Editing a minibinder against a bacterial Ysc84 actin-binding domain-containing protein

The binder covers two neighbouring surfaces of its target, a bacterial Ysc84 actin-binding domain-containing protein. One is a helix near the N-terminus, rich in leucine and phenylalanine. The other is a patch of strands and loops bearing valines, alanines and a tryptophan. The binder has 63 residues and three helices. All structures and outcomes here are computed predictions, and no binding has been measured.

Target sequence: MYTTPISGRGRLIRFAMTLLAFLAVGAAHADSAREIDAHADAALSEFRRTVKGADEYLAAAKGVLVIPEVKKVGLVVGGQWGDGALRIGGKTVDYYRLAAASVGFQAGVQQANYLFIFLTEAALNDFRTGKGWDAGIDAGVTLIDESVGASVDTLKAKSSVVAFIFGKEGLMGGYSLKGQKLTKFKPE

Starting binder sequence: SDEEMIRLLRVMAGLYVEKNVPFQEAVKFVYKQLLAHGYSKEDAQRYANIFMDAYIDEWEKKQ

A model of the two together, with the target as the first chain:
């Protein structure tokens, strides 16, 4: 018995039909506002537990953007995404998605929490009126890691926004904010 | 053709956004199906990246 290879056009059509069939069967459930807020609570709790000086940073904050469980999409397809909450006075005021599509290889699969502390009202208001950083995270954001030890007072003199990338064991190194976008959205 | 595939991926990205298919699940499915339909790993990665860019662009427009 002998089978003929599928032609390029036939292959394309079958691929298209498969993508359409996935839509027709049903889409996976998206995270609700309640789920995002619950994960944000857990990430804030972890921040306080694992990051030295966390309470001092939070006390200085005019607003806190927390994006829990940001996932790097695998070894094969570069990218990352996560849904987060902007909090003012401990209350969620808006929701944002962190996303990056990239070309080339990204090593490993990692999950990390991202947290941004707005140290000035001006920076917070600019972020909110601009509906986030949808053209890329502002170059003026200072990423804090264990090699960058600085007091809140020192950081306030130099930066309007500070960022933390952390997990169960505290701050994580080897991360960059380059190429990442934050876009305001309304969860279901 | 390559152009036909890119147009397809952009159309499908828009539909997936409209139906609220989560980003990570959408990308994984597209990549897996590219491989299952005989596309090389290199082509599947390139096409999946094109789908990702389109998905994010369409999602941002919806906001």
């Amino acid at each position: 018995m002998y089978t003929t290879p599928i032609s390029g056009r036939g292959r394309l059509i079958r691929f298209a039909m498969t993508l359409l069939a996935f839509l027709a069967v049903g889409a996976a459930h998206a995270d609700s506002a309640r789920e995002i807020d619950a994960h944000a609570d857990a990430a804030l709790s972890e921040f306080r537990r694992t990051v030295k000086g966390a309470d001092e940073y939070l006390a200085a904050a005019k607003g806190v953007l927390v994006i829990p469980e940001v996932k790097k999409v695998g070894l094969v397809v570069g990218g990352q995404w996560g849904d987060g909450a902007l909090r003012i006075g401990g209350k969620t005021v808006d929701y944002y998605r962190l996303a990056a599509a990239s070309v080339g290889f990204q090593a490993g699969v990692q999950q990390a929490n991202y947290l941004f502390i707005f140290l000035t009202e001006a920076a917070l208001n600019d972020f909110r009126t601009g509906k986030g950083w949808d053209a890329g995270i502002d170059a003026g954001v200072t990423l804090i890691d264990e090699s960058v030890g600085a007091s809140v007072d020192t950081l306030k003199a130099k930066s309007s926004v500070v960022a933390f990338i952390f997990g169960k064991e505290g701050l994580m190194g080897g991360y960059s904010l380059k190429g990442q976008k934050l876009t305001k959205f309304k969860p279901e | 053709s390559d152009e036909e595939m890119i147009r397809l991926l952009r159309v499908m990205a828009g539909l997936y956004v409209e139906k609220n298919v989560p980003f990570q699940e959408a990308v994984k499915f597209v990549y897996k199906q590219l491989l299952a339909h005989g596309y090389s790993k290199e082509d599947a990665q390139r096409y999946a990246n094109i789908f990702m860019d389109a998905y994010i662009d369409e999602w941002e427009k919806k906001q």

Trial 1 changes binder leucine 9 to tryptophan and aspartate 53 to alanine, and scores below the starting design. Trp9 keeps the contact with target Phe15 and reaches Leu19, but binder Met5 loses Phe15 and binder Val30 loses Leu19. The large ring may displace its neighbours, although the edit at the peripheral position 53 could contribute. The start remains the working design.

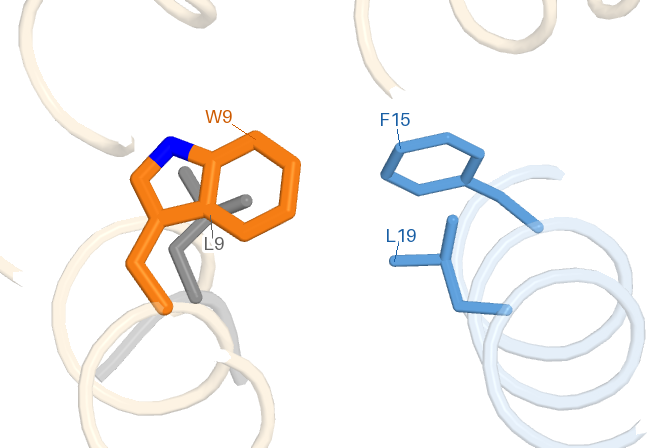
Leucine 9 to tryptophan beside target Phe15 and Leu19, with the old side chain gray, the new one orange and target residues blue. These views use one predicted model apiece and draw its polar contacts as dashes; a bond that most other predictions lack is treated as absent in the text.

Trial 2 changes glutamate 4 to isoleucine and glutamate 25 to tryptophan, and predicted affinity decreases. Ile4 lies against target Leu12 just as the glutamate does, and Trp25 trades a glancing contact with target Ala28 for His29. Elsewhere, contacts with target Val73 and Val77 are lost, which may outweigh the added nonpolar surface. Neither edit is kept.

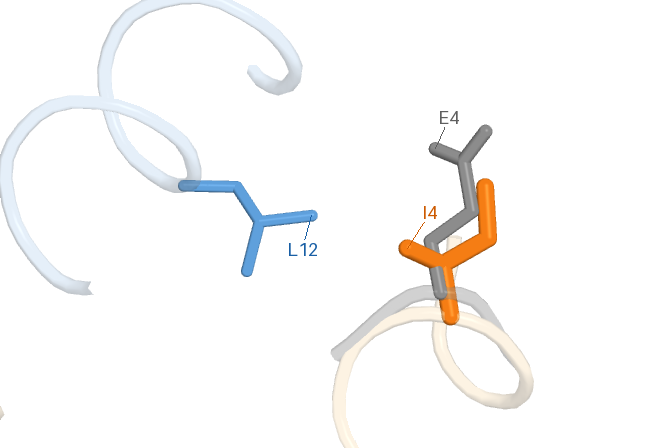
Glutamate 4 to isoleucine, next to target Leu12.

Trial 3 combines valine 27 to phenylalanine, tyrosine 31 to lysine, glycine 38 to tryptophan and methionine 52 to leucine. It scores far below the working design and is dropped. The binder can no longer be placed reliably. Originally, Val27, Tyr31 and Met52 together cover target Val73, Val76 and Val77, and the Gly38 backbone hydrogen-bonds to target Arg11. Bulk or charge beside the valines could be responsible, but no edit is isolated.

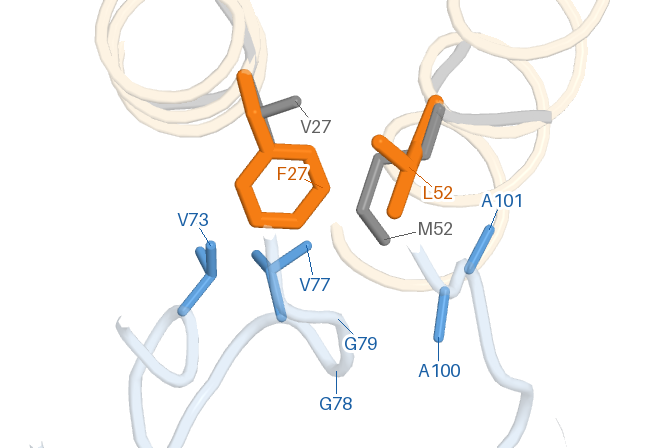
Methionine 52 to leucine and valine 27 to phenylalanine, overlaid on the working design's pose near target Val73, Val77 and Ala101.

Trial 4, phenylalanine 29 to methionine with tryptophan 59 to glutamine, is predicted to be severely damaging and is discarded. No dependable binding arrangement emerges. The edits remove an aromatic ring from each surface: Phe29 rests on target Thr18, Leu19 and Phe22, and Trp59 on target Arg97, Thr183 and Phe185. Narrower, flexible side chains probably cannot replace that packing.

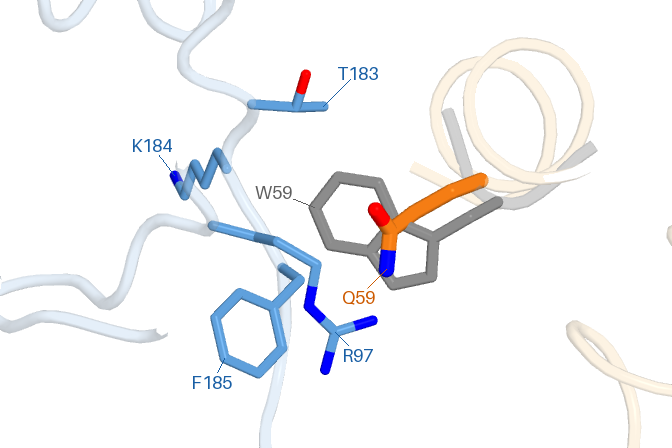
Tryptophan 59 to glutamine, with target Arg97, Thr183 and Phe185.

Trial 5 changes glutamate 4 to aspartate and leucine 8 to glutamine, and predicted affinity decreases sharply. The binder's position becomes uncertain. In the working design both residues touch target Leu12, and Leu8 also meets Phe15 and Ala16. A polar amide on this oily face seems the likelier cause, and both edits are set aside.

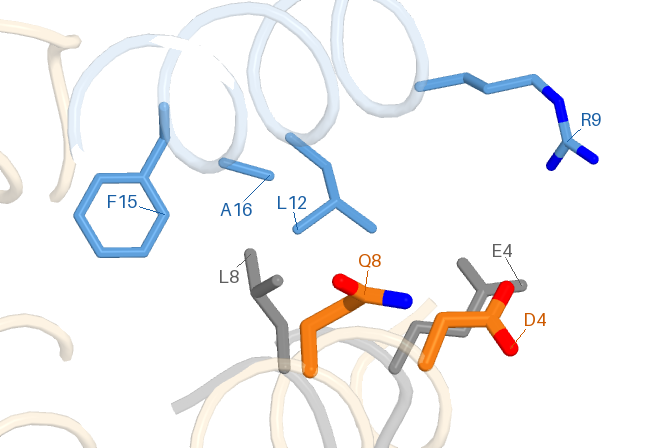
Leucine 8 to glutamine and glutamate 4 to aspartate, along target Arg9, Leu12, Phe15 and Ala16.

Trial 6 pairs methionine 12 to phenylalanine with phenylalanine 23 to tryptophan, and scores far below the working design, which stands. Met12 normally contacts target Leu19 and Leu20, while Phe23 contacts target Val73 and Trp81. Both edits add bulk, but the new complex is too uncertain to show where the trouble lies.

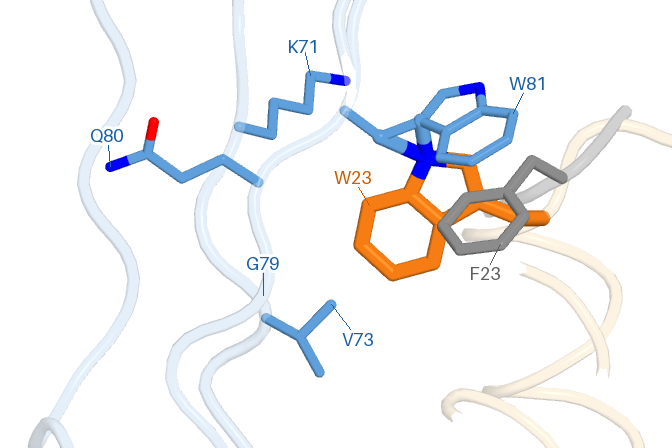
Phenylalanine 23 to tryptophan, near target Lys71, Val73 and Trp81.

Trial 7 makes methionine 12 to phenylalanine alone, and predicted affinity increases. The ring keeps target Leu19 and Leu20 and adds Ala16, apparently covering the helix's nonpolar face more fully. This points to Trp23, alone or in combination, as the problem in trial 6. Phe12 enters the working design.

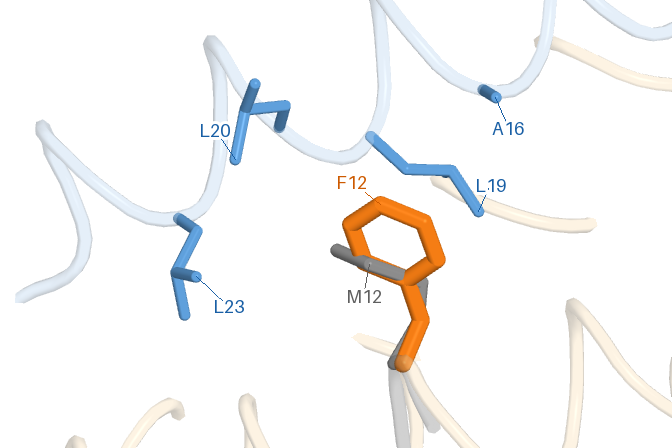
Methionine 12 to phenylalanine, among target Ala16, Leu19, Leu20 and Leu23.

Trial 8 changes glutamine 24 to phenylalanine and asparagine 49 to lysine, and is predicted to be advantageous. Phe24 retains target Val73 and Trp81 and adds Lys71, whose long hydrocarbon stem can support a ring. Position 49 exchanges a hydrogen bond to target Ser102 for packing against Ala101. Either edit could supply the gain, and both are carried forward.

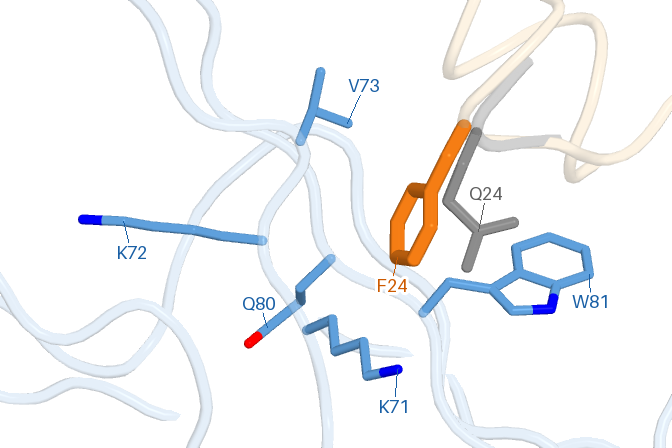
Glutamine 24 to phenylalanine, with target Lys71, Val73 and Trp81.

Trial 9, lysine 28 to glutamate, scores below the working design and is not kept. Lys28 leans on target Val73, whereas Glu28 makes no lasting contact with the target. The shorter, acidic side chain is presumably a poorer partner for the valine.

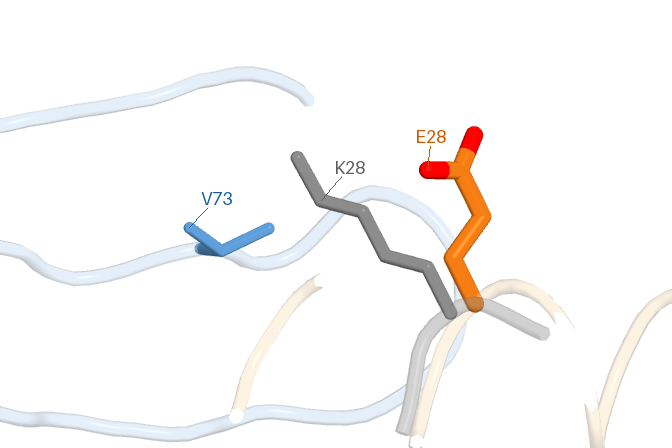
Lysine 28 to glutamate, beside target Val73.

Trial 10 repeats lysine 28 to glutamate and adds methionine 52 to alanine. The pair is predicted to be tolerated, scoring about level with the working design, which stays unchanged. Ala52 gives up target Val77, Gly78 and Gly79 and only grazes Ala101, while binder Val27 now reaches Val77. Compared with trial 9, the alanine seems to offset the cost of Glu28, perhaps by letting its neighbours settle closer.

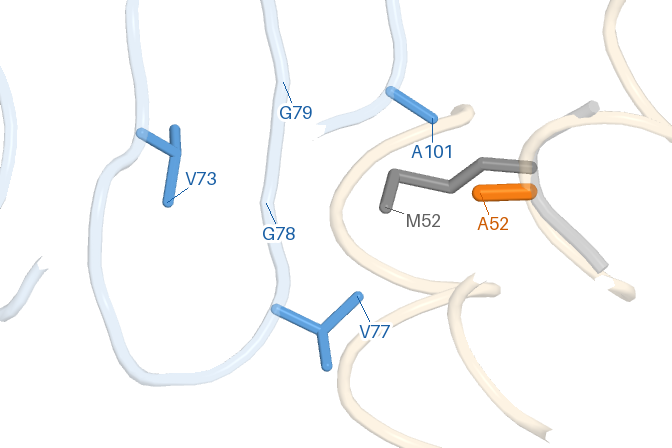
Methionine 52 to alanine, near target Val77, Gly78, Gly79 and Ala101.

Trial 11 changes phenylalanine 23 to proline and glycine 38 to serine, and predicted affinity decreases. Pro23 still touches target Trp81, and Ser38 keeps the backbone hydrogen bond to target Arg11, so these contacts do not explain the drop. Losses elsewhere at target Val73, Val77 and Gly78 suggest a shift in seating. Both edits are dropped.

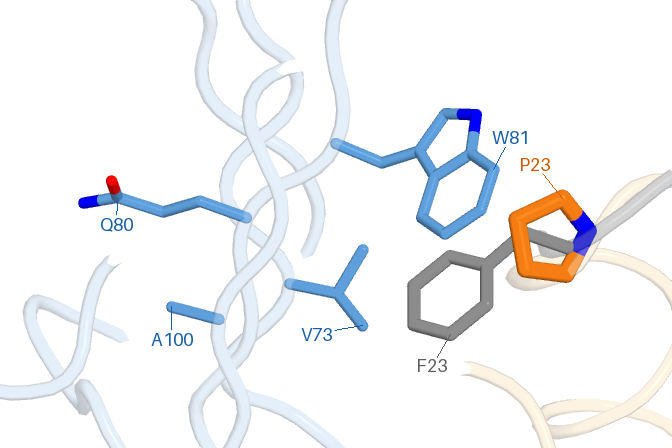
Phenylalanine 23 to proline, with target Val73, Gln80 and Trp81.

Trial 12 returns phenylalanine 12 to methionine and changes methionine 52 to glutamine. It scores far below the working design and is rejected. Met12 loses target Ala16, undoing the gain of trial 7. Gln52 keeps only target Val77, and placing its amide in nonpolar surroundings may add to the penalty.

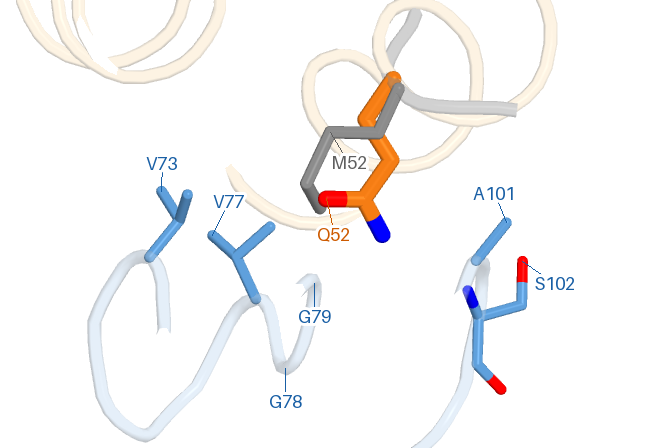
Methionine 52 to glutamine, near target Val77, Gly78, Gly79 and Ala101.

Trial 13 combines phenylalanine 12 to leucine, glutamine 33 to serine, leucine 34 to arginine and tyrosine 55 to phenylalanine. The set is predicted to be highly damaging and is discarded. With no trustworthy model of the complex, only the old contacts offer clues. Phe12 covers the target helix, Gln33 and Leu34 both meet target Phe15, and Tyr55 meets target Trp81. A charged arginine against Phe15 is one plausible cause among several.

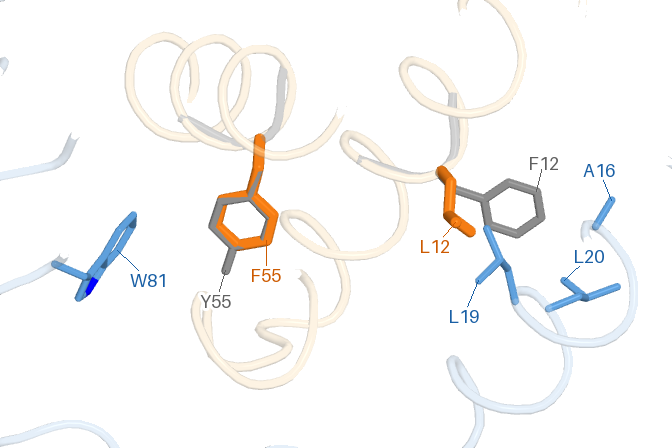
Phenylalanine 12 to leucine and tyrosine 55 to phenylalanine, superimposed on the working design's pose with target Ala16, Leu19, Leu20 and Trp81.

Trial 14 combines glutamine 45 to glutamate, tyrosine 47 to tryptophan, methionine 52 to alanine and glutamate 60 to glutamine, and scores above the working design. Gln60 keeps the hydrogen bond to target Thr183 and adds one to the backbone of Asp134, plausibly because an amide can donate where a carboxylate cannot. Glu45 extends from target Val76 to Val77. Ala52 again gives up most of methionine's packing as binder Val27 reaches Val77. Position 47 has no stable target contact before or after. The credit cannot be divided, and all four edits are kept.

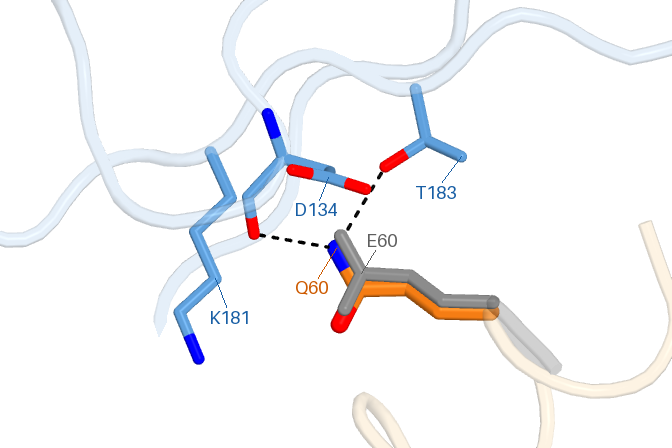
Glutamate 60 to glutamine, with target Asp134, Lys181 and Thr183.

Trial 15 changes phenylalanine 12 to leucine and valine 30 to isoleucine, and predicted affinity decreases. Leu12 holds target Leu19 and Leu20 but loses Ala16 and Leu23. Ile30 sits more firmly against target Phe15 and Leu19 than valine does, yet the pair falls short, consistent with a preference for the broad ring at position 12. Neither edit is retained.

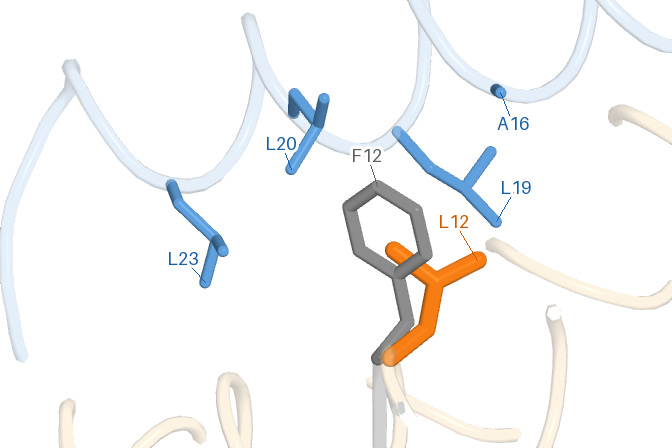
Phenylalanine 12 to leucine, among target Ala16, Leu19, Leu20 and Leu23.

Trial 16, valine 21 to asparagine with glutamate 25 to methionine, is predicted to be advantageous. Val21 only brushes target Phe22 and Leu23, whereas Asn21 hydrogen-bonds to their backbone near the end of the helix, where such groups often lack partners. Met25 packs against target Phe22, replacing a glutamate with no persistent contact. Both edits may help, and both are kept.

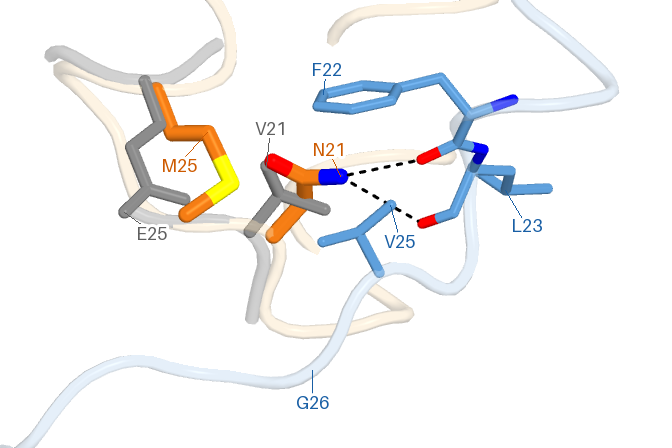
Valine 21 to asparagine and glutamate 25 to methionine, near target Phe22, Leu23, Val25 and Gly26.

This working design is the best overall. It scores far above the start, and its interface is predicted with confidence. Its new residues are Phe12, Asn21, Phe24, Met25, Glu45, Trp47, Lys49, Ala52 and Gln60.

Final binder sequence: SDEEMIRLLRVFAGLYVEKNNPFFMAVKFVYKQLLAHGYSKEDAERWAKIFADAYIDEWQKKQ

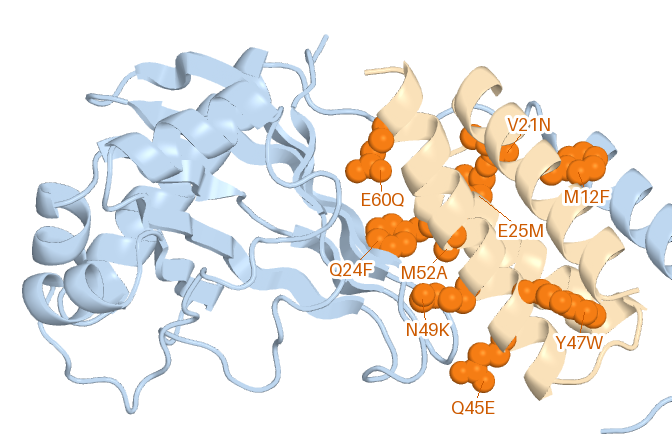
The whole final complex, with the target pale blue, the binder pale orange and side chains that differ from the start as orange spheres.

The predictions favor a binder that covers the target helix from Leu12 to Leu23 with nonpolar side chains. Phenylalanine at binder position 12 has the clearest support, flanked by Leu8, Tyr16, Met25, Phe29 and Leu34. On the strands and loops, they favor phenylalanines at binder positions 23 and 24 against target Trp81, binder Val27 and Tyr31 against target Val77, and binder Trp59 against target Phe185. Position 52 can be as small as alanine. At the edges, the favored designs place amides at binder positions 21 and 60, within hydrogen-bonding reach of the target backbone, though neither is tested alone.

The predictions argue against tryptophan at binder position 23, and against glutamate at 28 while Met52 is present. With less certainty, because these edits come in groups, they also disfavor tryptophan at 9, removing the rings at 23, 29 or 59, and putting polar or charged side chains at 8, 34 or 52.